# Nanobody mutations at the interface with UPF0235 protein GX267_09580

The target is UPF0235 protein GX267_09580 from Fibrobacter sp.: MKNCSIEIRLKPRAKKDQIQLSEDGTLEVSVTSPPVDNKANQHLIKLLADKLDLPKRSLEIIRGEHCRNKVISVEGLSGDEIIQRLKQ

The starting nanobody, numbered sequentially along its chain, is: QVQLVESGGGLVQAGGSLRLSCAASGSTSYIITMGWYRQAPGKERELVAAIQFVFDSTYYADSVKGRFTISRDNAKNTVYLQMNSLKPEDTAVYYCAAKTITAFSPYWGQGTQVTVSS

Modelled complex:
Amino acid sequence: MKNCSIEIRLKPRAKKDQIQLSEDGTLEVSVTSPPVDNKANQHLIKLLADKLDLPKRSLEIIRGEHCRNKVISVEGLSGDEIIQRLKQ
Amino acid sequence: QVQLVESGGGLVQAGGSLRLSCAASGSTSYIITMGWYRQAPGKERELVAAIQFVFDSTYYADSVKGRFTISRDNAKNTVYLQMNSLKPEDTAVYYCAAKTITAFSPYWGQGTQVTVSS
Repeated sequence: MKNCSIEIRLKPRAKKDQIQLSEDGTLEVSVTSPPVDNKANQHLIKLLADKLDLPKRSLEIIRGEHCRNKVISVEGLSGDEIIQRLKQ
Repeated sequence: QVQLVESGGGLVQAGGSLRLSCAASGSTSYIITMGWYRQAPGKERELVAAIQFVFDSTYYADSVKGRFTISRDNAKNTVYLQMNSLKPEDTAVYYCAAKTITAFSPYWGQGTQVTVSS
């Protein structure tokens, strides 16, 4: 069973939704939703699930629920497959 | 795991050029960014240049823009730093770094010394 944990940095209240790499190589996810607990996190999960072509249930925040820096568990893809889908 | 080996450092006169190489081995398919940091004696390590494997973009510190170029050989897991118009303040140990999508901390090479004499 494929499962890969990835580190991301969430940027709420952004001008637009986007997924980028920072200068230091951190995967940054910008969402327009406000930084109130569940709204920005739910938006992060939906945006990332859509980009990776996975159901939302395959992604879970396993660390940093209330922090900018988060660890996301991704079920169903290897690290290689995640990278390939991010390139698309 | 990823191993990084730097080469190409040395002594060069101001105005000269050097080309650094960094060869990556191991689990290289997980790499999302590679870059070069430098550290002069008594100073903190600073990011000099980076190349992103996912979004095909590059970053340069302001102090090296227009003089340094980072590039990648796609057929090899190797990145290069072409350093032109070198200045004495570029003197430092240069470290290759790689970040994977799964690791929280970068992997580091051993460093290669660059010394620019006036």

All structures and effects come from a structure prediction model, and none is measured in the laboratory.

## CDR contacts with the target's strands and helix

The first mutant, F53I with F55L in CDR2, is predicted to impair binding. Position 53 only grazes target Lys87 with either side chain. Phe55 lies across target strand residues Ile19, Gln20 and Leu21, whereas the smaller leucine misses Ile19, and binder Ile101 also loses target Ile82. Reduced nonpolar contact may explain the result.

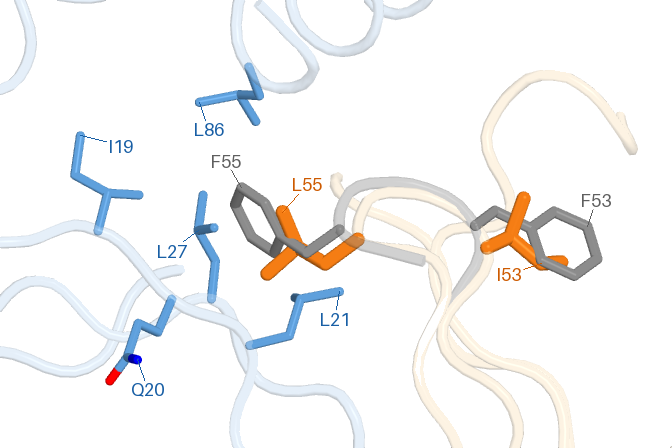
F55L and F53I near target Ile19, Gln20 and Leu21, with old side chains gray, new ones orange and target residues blue. These views use one predicted model apiece and draw its polar contacts as dashes; the discussion ignores those that don't recur across predictions.

K99R in CDR3 leaves predicted affinity about level. Lys99 hydrogen-bonds to target Thr26, while arginine instead forms a salt bridge with target Asp24 and a hydrogen bond to its backbone. One polar attachment appears to substitute for another, and the starting design remains the baseline.

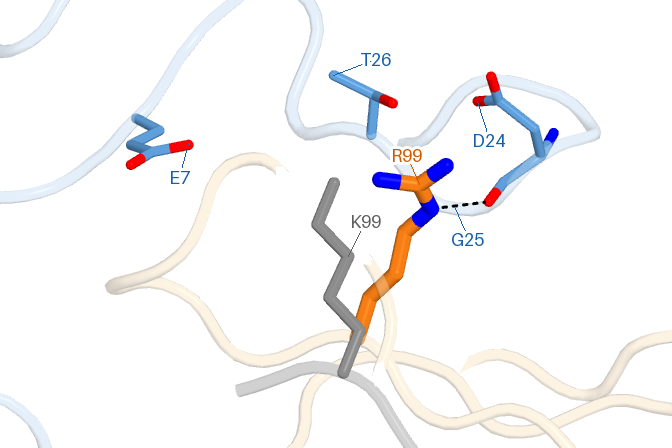
K99R beside target Asp24, Gly25 and Thr26.

The mutant combining T33H, F53Q and I101Y is expected to be a weaker binder. His33 adds hydrogen bonds to the target backbone at Glu23 and Gly25, and Gln53 stays peripheral. Tyr101 bonds to the backbone of target Gly79 but loses Ile82, while binder Tyr30 and Ile32 lose their contacts with the target helix. The new bonds may not repay that lost packing.

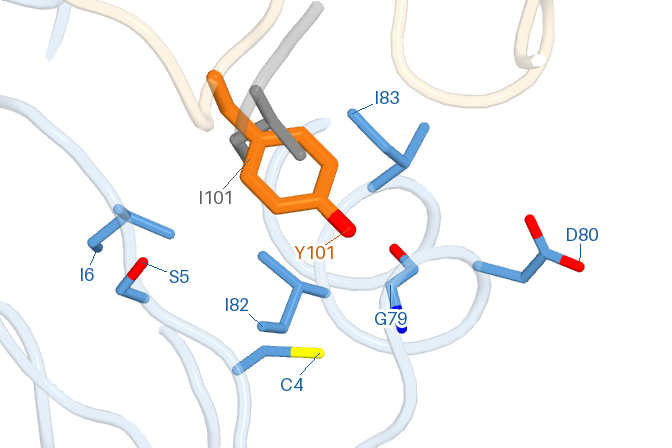
I101Y among target Ile6, Gly79, Ile82 and Ile83.

With S29R, V54W and F55Y, predicted affinity falls sharply. Arg29 gains a salt bridge to target Asp80 and Trp54 reaches target Leu27, but Tyr55 has no stable hold on the strand that phenylalanine covers. Binder Tyr30, Leu47 and Ile101 also shed contacts. The bulkier CDR2 may shift the whole fit, although no mutation is isolated.

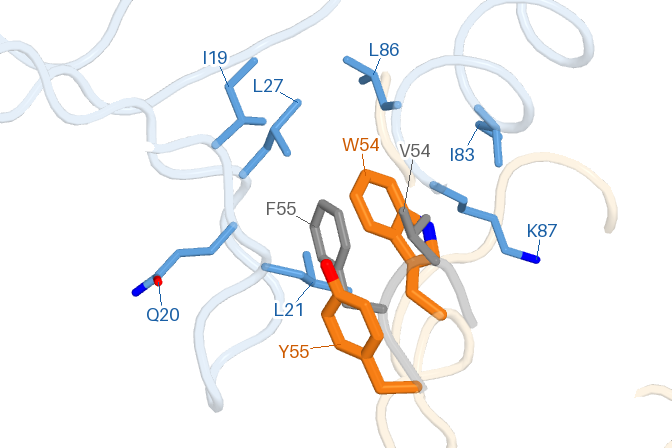
V54W and F55Y near target Ile19, Leu21, Leu27 and Leu86.

## CDR1 and CDR3 side chains

T33A in CDR1 is predicted to improve binding and enters the baseline. Thr33 rests against target Gly25, whereas alanine only brushes Gly25 and Leu21. Binder Tyr30 also loses target Asp80, and binder Val54 loses target Leu21. These contacts do not explain the gain, though removing a hydroxyl group could lower the cost of excluding water.

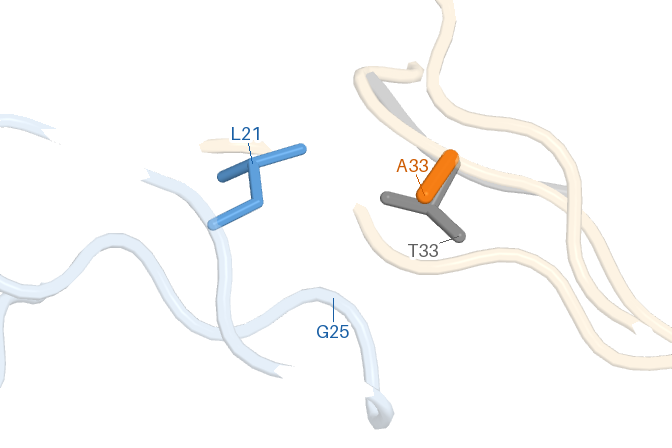
T33A beside target Leu21 and Gly25.

Adding I101T and T102M in CDR3 makes the nanobody far less likely to bind, by the model, which cannot place it reliably. In the baseline, Ile101 sits among target Ile6, Leu27 and Ile83, while Thr102 skims the strand from Cys4 to Glu7. A small, polar threonine probably suits that hydrophobic patch poorly, but Met102 may contribute.

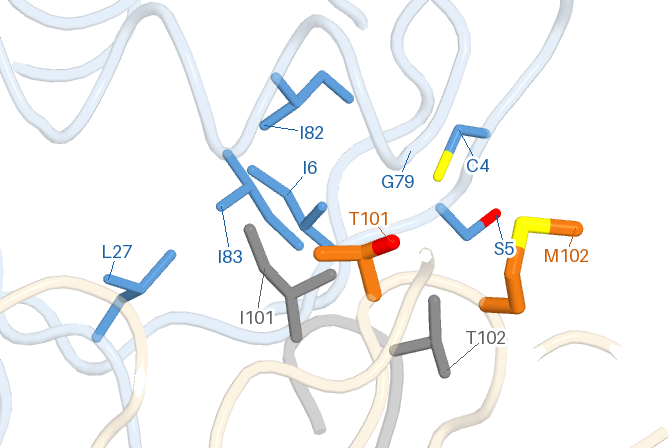
I101T and T102M with target Cys4, Ile6, Leu27 and Ile83.

Predicted affinity rises with Y30L and A103R, and both are carried forward. Leu30 meets target Gly79 as tyrosine does, position 103 remains at the fringe of target Glu7, and binder Ser29 loses its hydrogen bond to target Asp80. Arginine could complement the nearby negative charge, but no salt bridge appears and the contacts leave the gain unexplained.

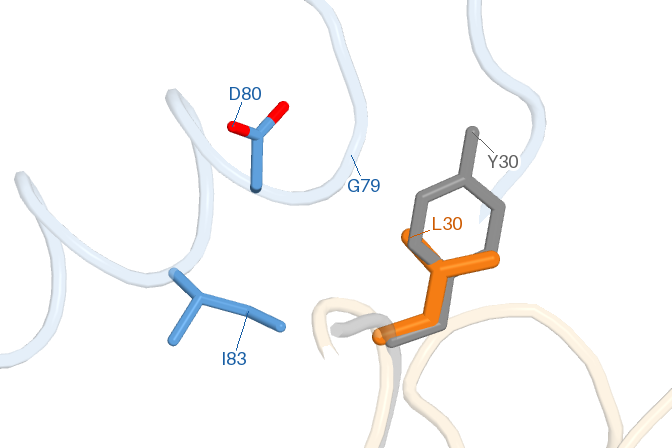
Y30L near target Gly79, Asp80 and Ile83.

A33Y with T102Q makes little difference to predicted binding, and neither is kept. Tyr33 lies against target Asp24 and Gly25 and hydrogen-bonds to the Glu23 backbone, while Gln102 reaches target Cys4. Position 33 can therefore house a large ring in this mutant, so simple crowding is a doubtful explanation for the T33A result.

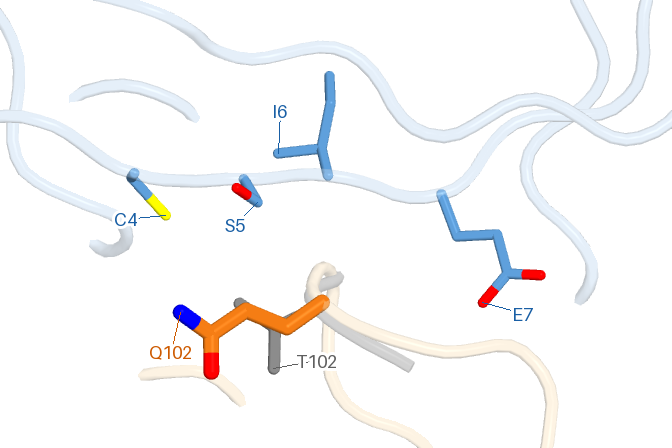
T102Q along target Cys4, Ser5, Ile6 and Glu7.

## The hydrophobic patch and its surroundings

Together, V54L, Y59K and R103I are predicted to diminish binding. In CDR2, Leu54 gains target Leu21 and Ile83 but gives up Lys87. Lys59 scarcely meets target Glu23 despite its opposite charge, whereas the tyrosine rests against it. Ile103 stays marginal, and binder Ile101 loses target Ile82. Either the altered packing or the removal of the Arg103 charge could be responsible.

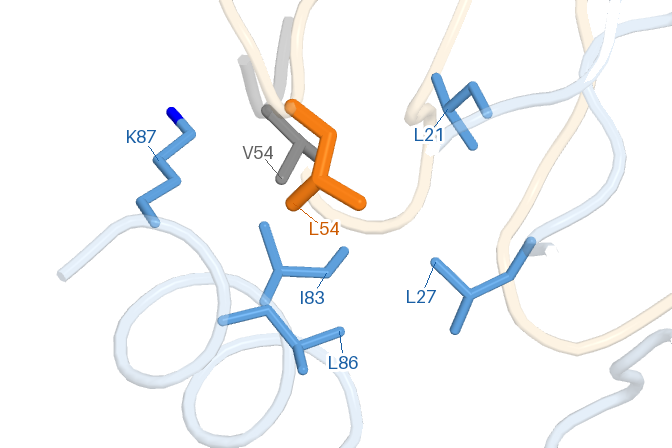
V54L among target Leu21, Ile83, Leu86 and Lys87.

The mutant carrying S29I, I32M and Y59E is less likely to bind than the baseline, by the model. Ile29 contacts target Asp80 and Met32 extends to target Leu27, but binder Ile101 loses that same leucine and binder Val54 loses target Lys87. Glu59 also brings a negative charge close to target Glu23, so repulsion may compound the disturbed packing.

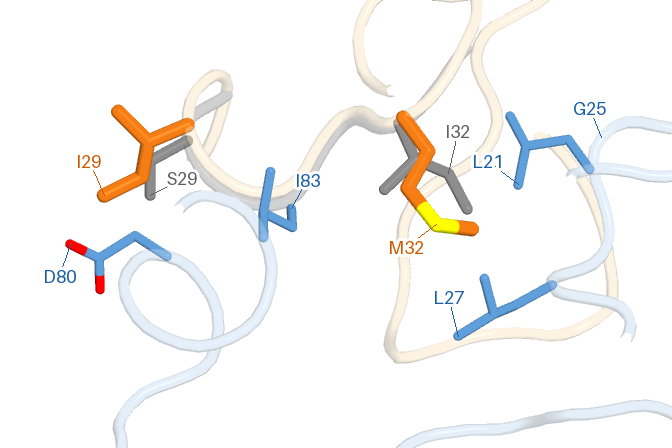
I32M and S29I near target Leu21, Leu27, Asp80 and Ile83.

The combination of I32L, I101L and F104A is predicted to boost binding and becomes the baseline. Leu32 retains target Leu21 and Ile83. Leu101 trades target Leu27 for Gly79 while keeping Ile6, Ile82, Ile83 and the backbone hydrogen bond with Glu7. Ala104 still touches target Glu7 but lacks the hydrogen bond and wider contacts of Phe104. Binder Ser29 regains its bond to target Asp80, as binder Lys99 loses its bond to target Thr26. The leucines may fit the patch better, but their effect cannot be separated from removal of the ring.

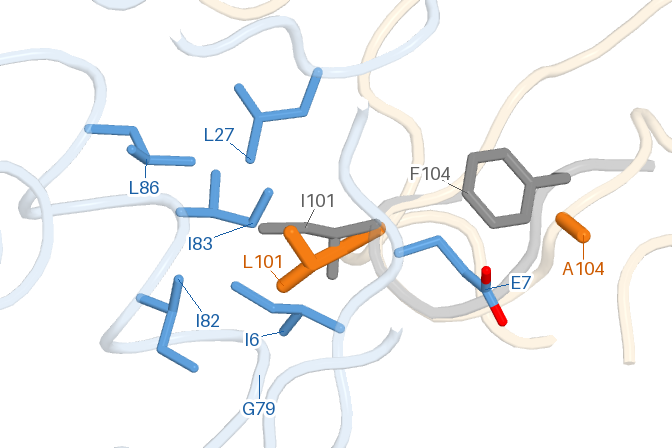
I101L and F104A with target Ile6, Glu7, Gly79, Ile82 and Ile83.

With V54A alone, predicted affinity falls. Valine leans on Leu86 and Lys87 of the target helix, while alanine makes only glancing contact with Leu21 and Lys87. New target contacts by binder Gln52 and Phe55 do not compensate, suggesting that valine's branched side chain usefully fills this space.

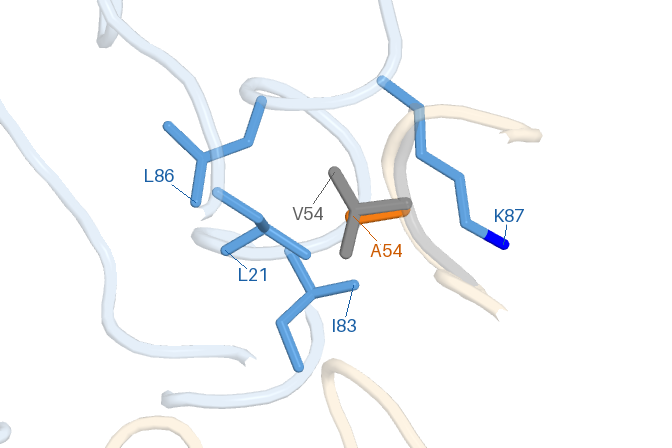
V54A near target Leu21, Leu86 and Lys87.

L32Y with L101Y is expected to give a much weaker binder, and no dependable binding arrangement emerges. Both baseline leucines press on target Ile83 and its hydrophobic neighbors. Larger, rigid rings bearing hydroxyl groups plausibly fit this shared space poorly.

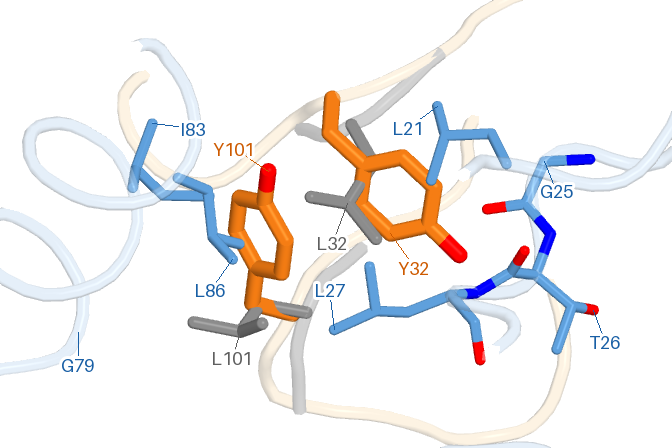
L101Y and L32Y overlaid on the baseline pose, near target Leu21, Leu27, Gly79 and Ile83.

## Around target Asp80 and Glu23

S29E in CDR1 has no clear effect on predicted affinity and is not retained. Glutamate touches target Asp80 but lacks serine's hydrogen bond, which suggests that this bond contributes little.

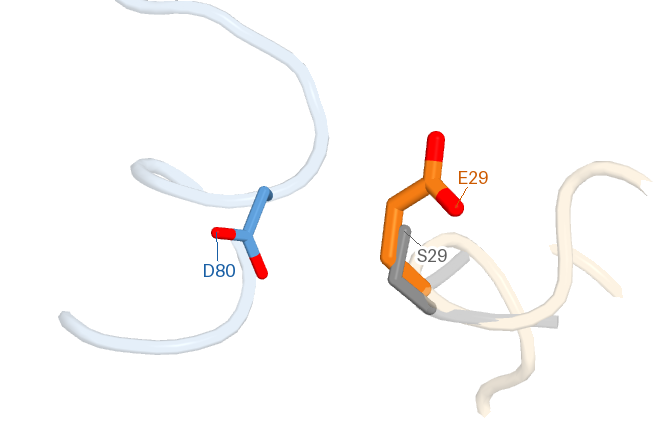
S29E beside target Asp80.

The Y59N mutant is expected to bind about as well as the baseline, which stays in place. The shorter asparagine has no lasting target contact, so the tyrosine's contact with target Glu23 appears dispensable.

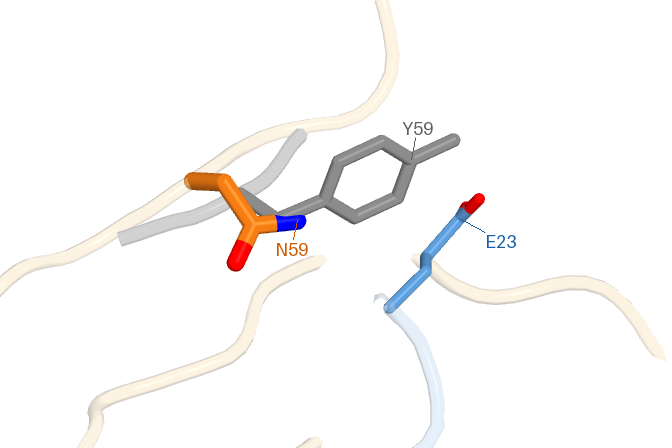
Y59N near target Glu23.

S29T, Y59V and L101R together are predicted to impair binding severely, leaving the nanobody's placement uncertain. Since positions 29 and 59 each tolerate another substitution, the likeliest cause is a charged arginine among target Ile6, Ile82 and Ile83, though L101R is not tested alone.

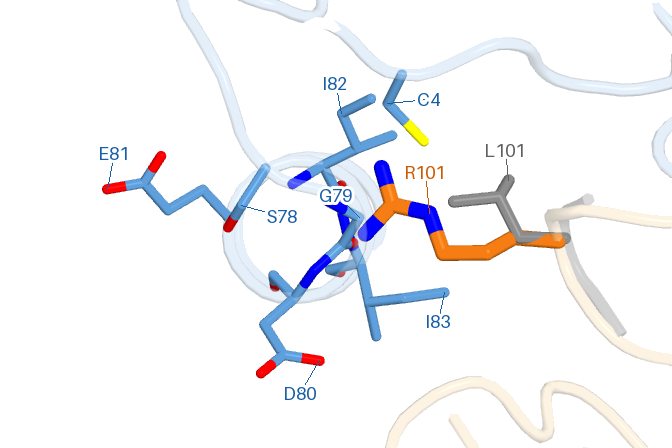
L101R overlaid on the baseline pose, near target Gly79, Asp80, Ile82 and Ile83.

With S29D, predicted binding is essentially unchanged, and the baseline keeps serine. Aspartate replaces the hydrogen bond to target Asp80 with a close approach of like charges. The absence of a clear penalty suggests a permissive site, perhaps because water screens the charges.

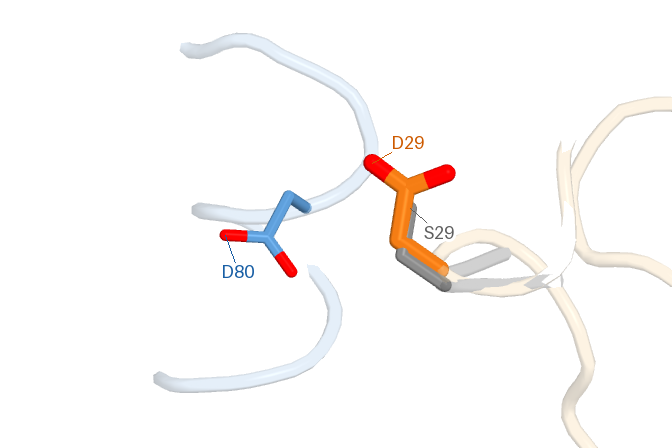
S29D beside target Asp80.

## The interface as a whole

The best design carries Y30L, I32L, T33A, I101L, A103R and F104A. Its interface is confidently modelled, and it is expected to be a far stronger binder than the starting nanobody.

Its sequence is: QVQLVESGGGLVQAGGSLRLSCAASGSTSLILAMGWYRQAPGKERELVAAIQFVFDSTYYADSVKGRFTISRDNAKNTVYLQMNSLKPEDTAVYYCAAKTLTRASPYWGQGTQVTVSS

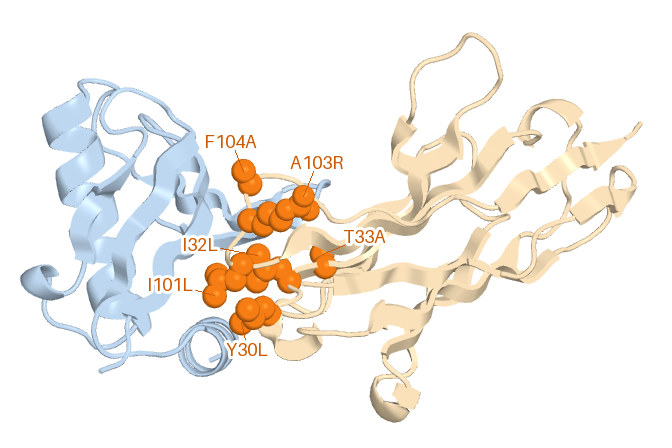
The final complex, with the target pale blue, the binder pale orange and side chains that differ from the start as orange spheres.

The predictions favor medium-sized aliphatic side chains against the target's hydrophobic strands and helix. Binder Leu101 covers target Ile6, Ile82 and Ile83 while pairing with the Glu7 backbone, and binder Leu32 spans target Leu21 and Ile83. In CDR2, valine is preferred to alanine at 54, against target Leu86 and Lys87, and phenylalanine at 55 appears to suit the strand from Ile19 to Leu21. Alanine is favored over threonine at 33, whereas Leu30, Leu32, Leu101, Arg103 and Ala104 are supported only in combinations.

Binder positions 29, 59 and 99 tolerate some polar substitutions, and extra hydrogen bonds or salt bridges do not reliably raise predicted affinity. On the evidence of combined mutations, the predictions argue against polar or charged residues at 101, tyrosines at 32 and 101, and enlarging 54 and 55 together.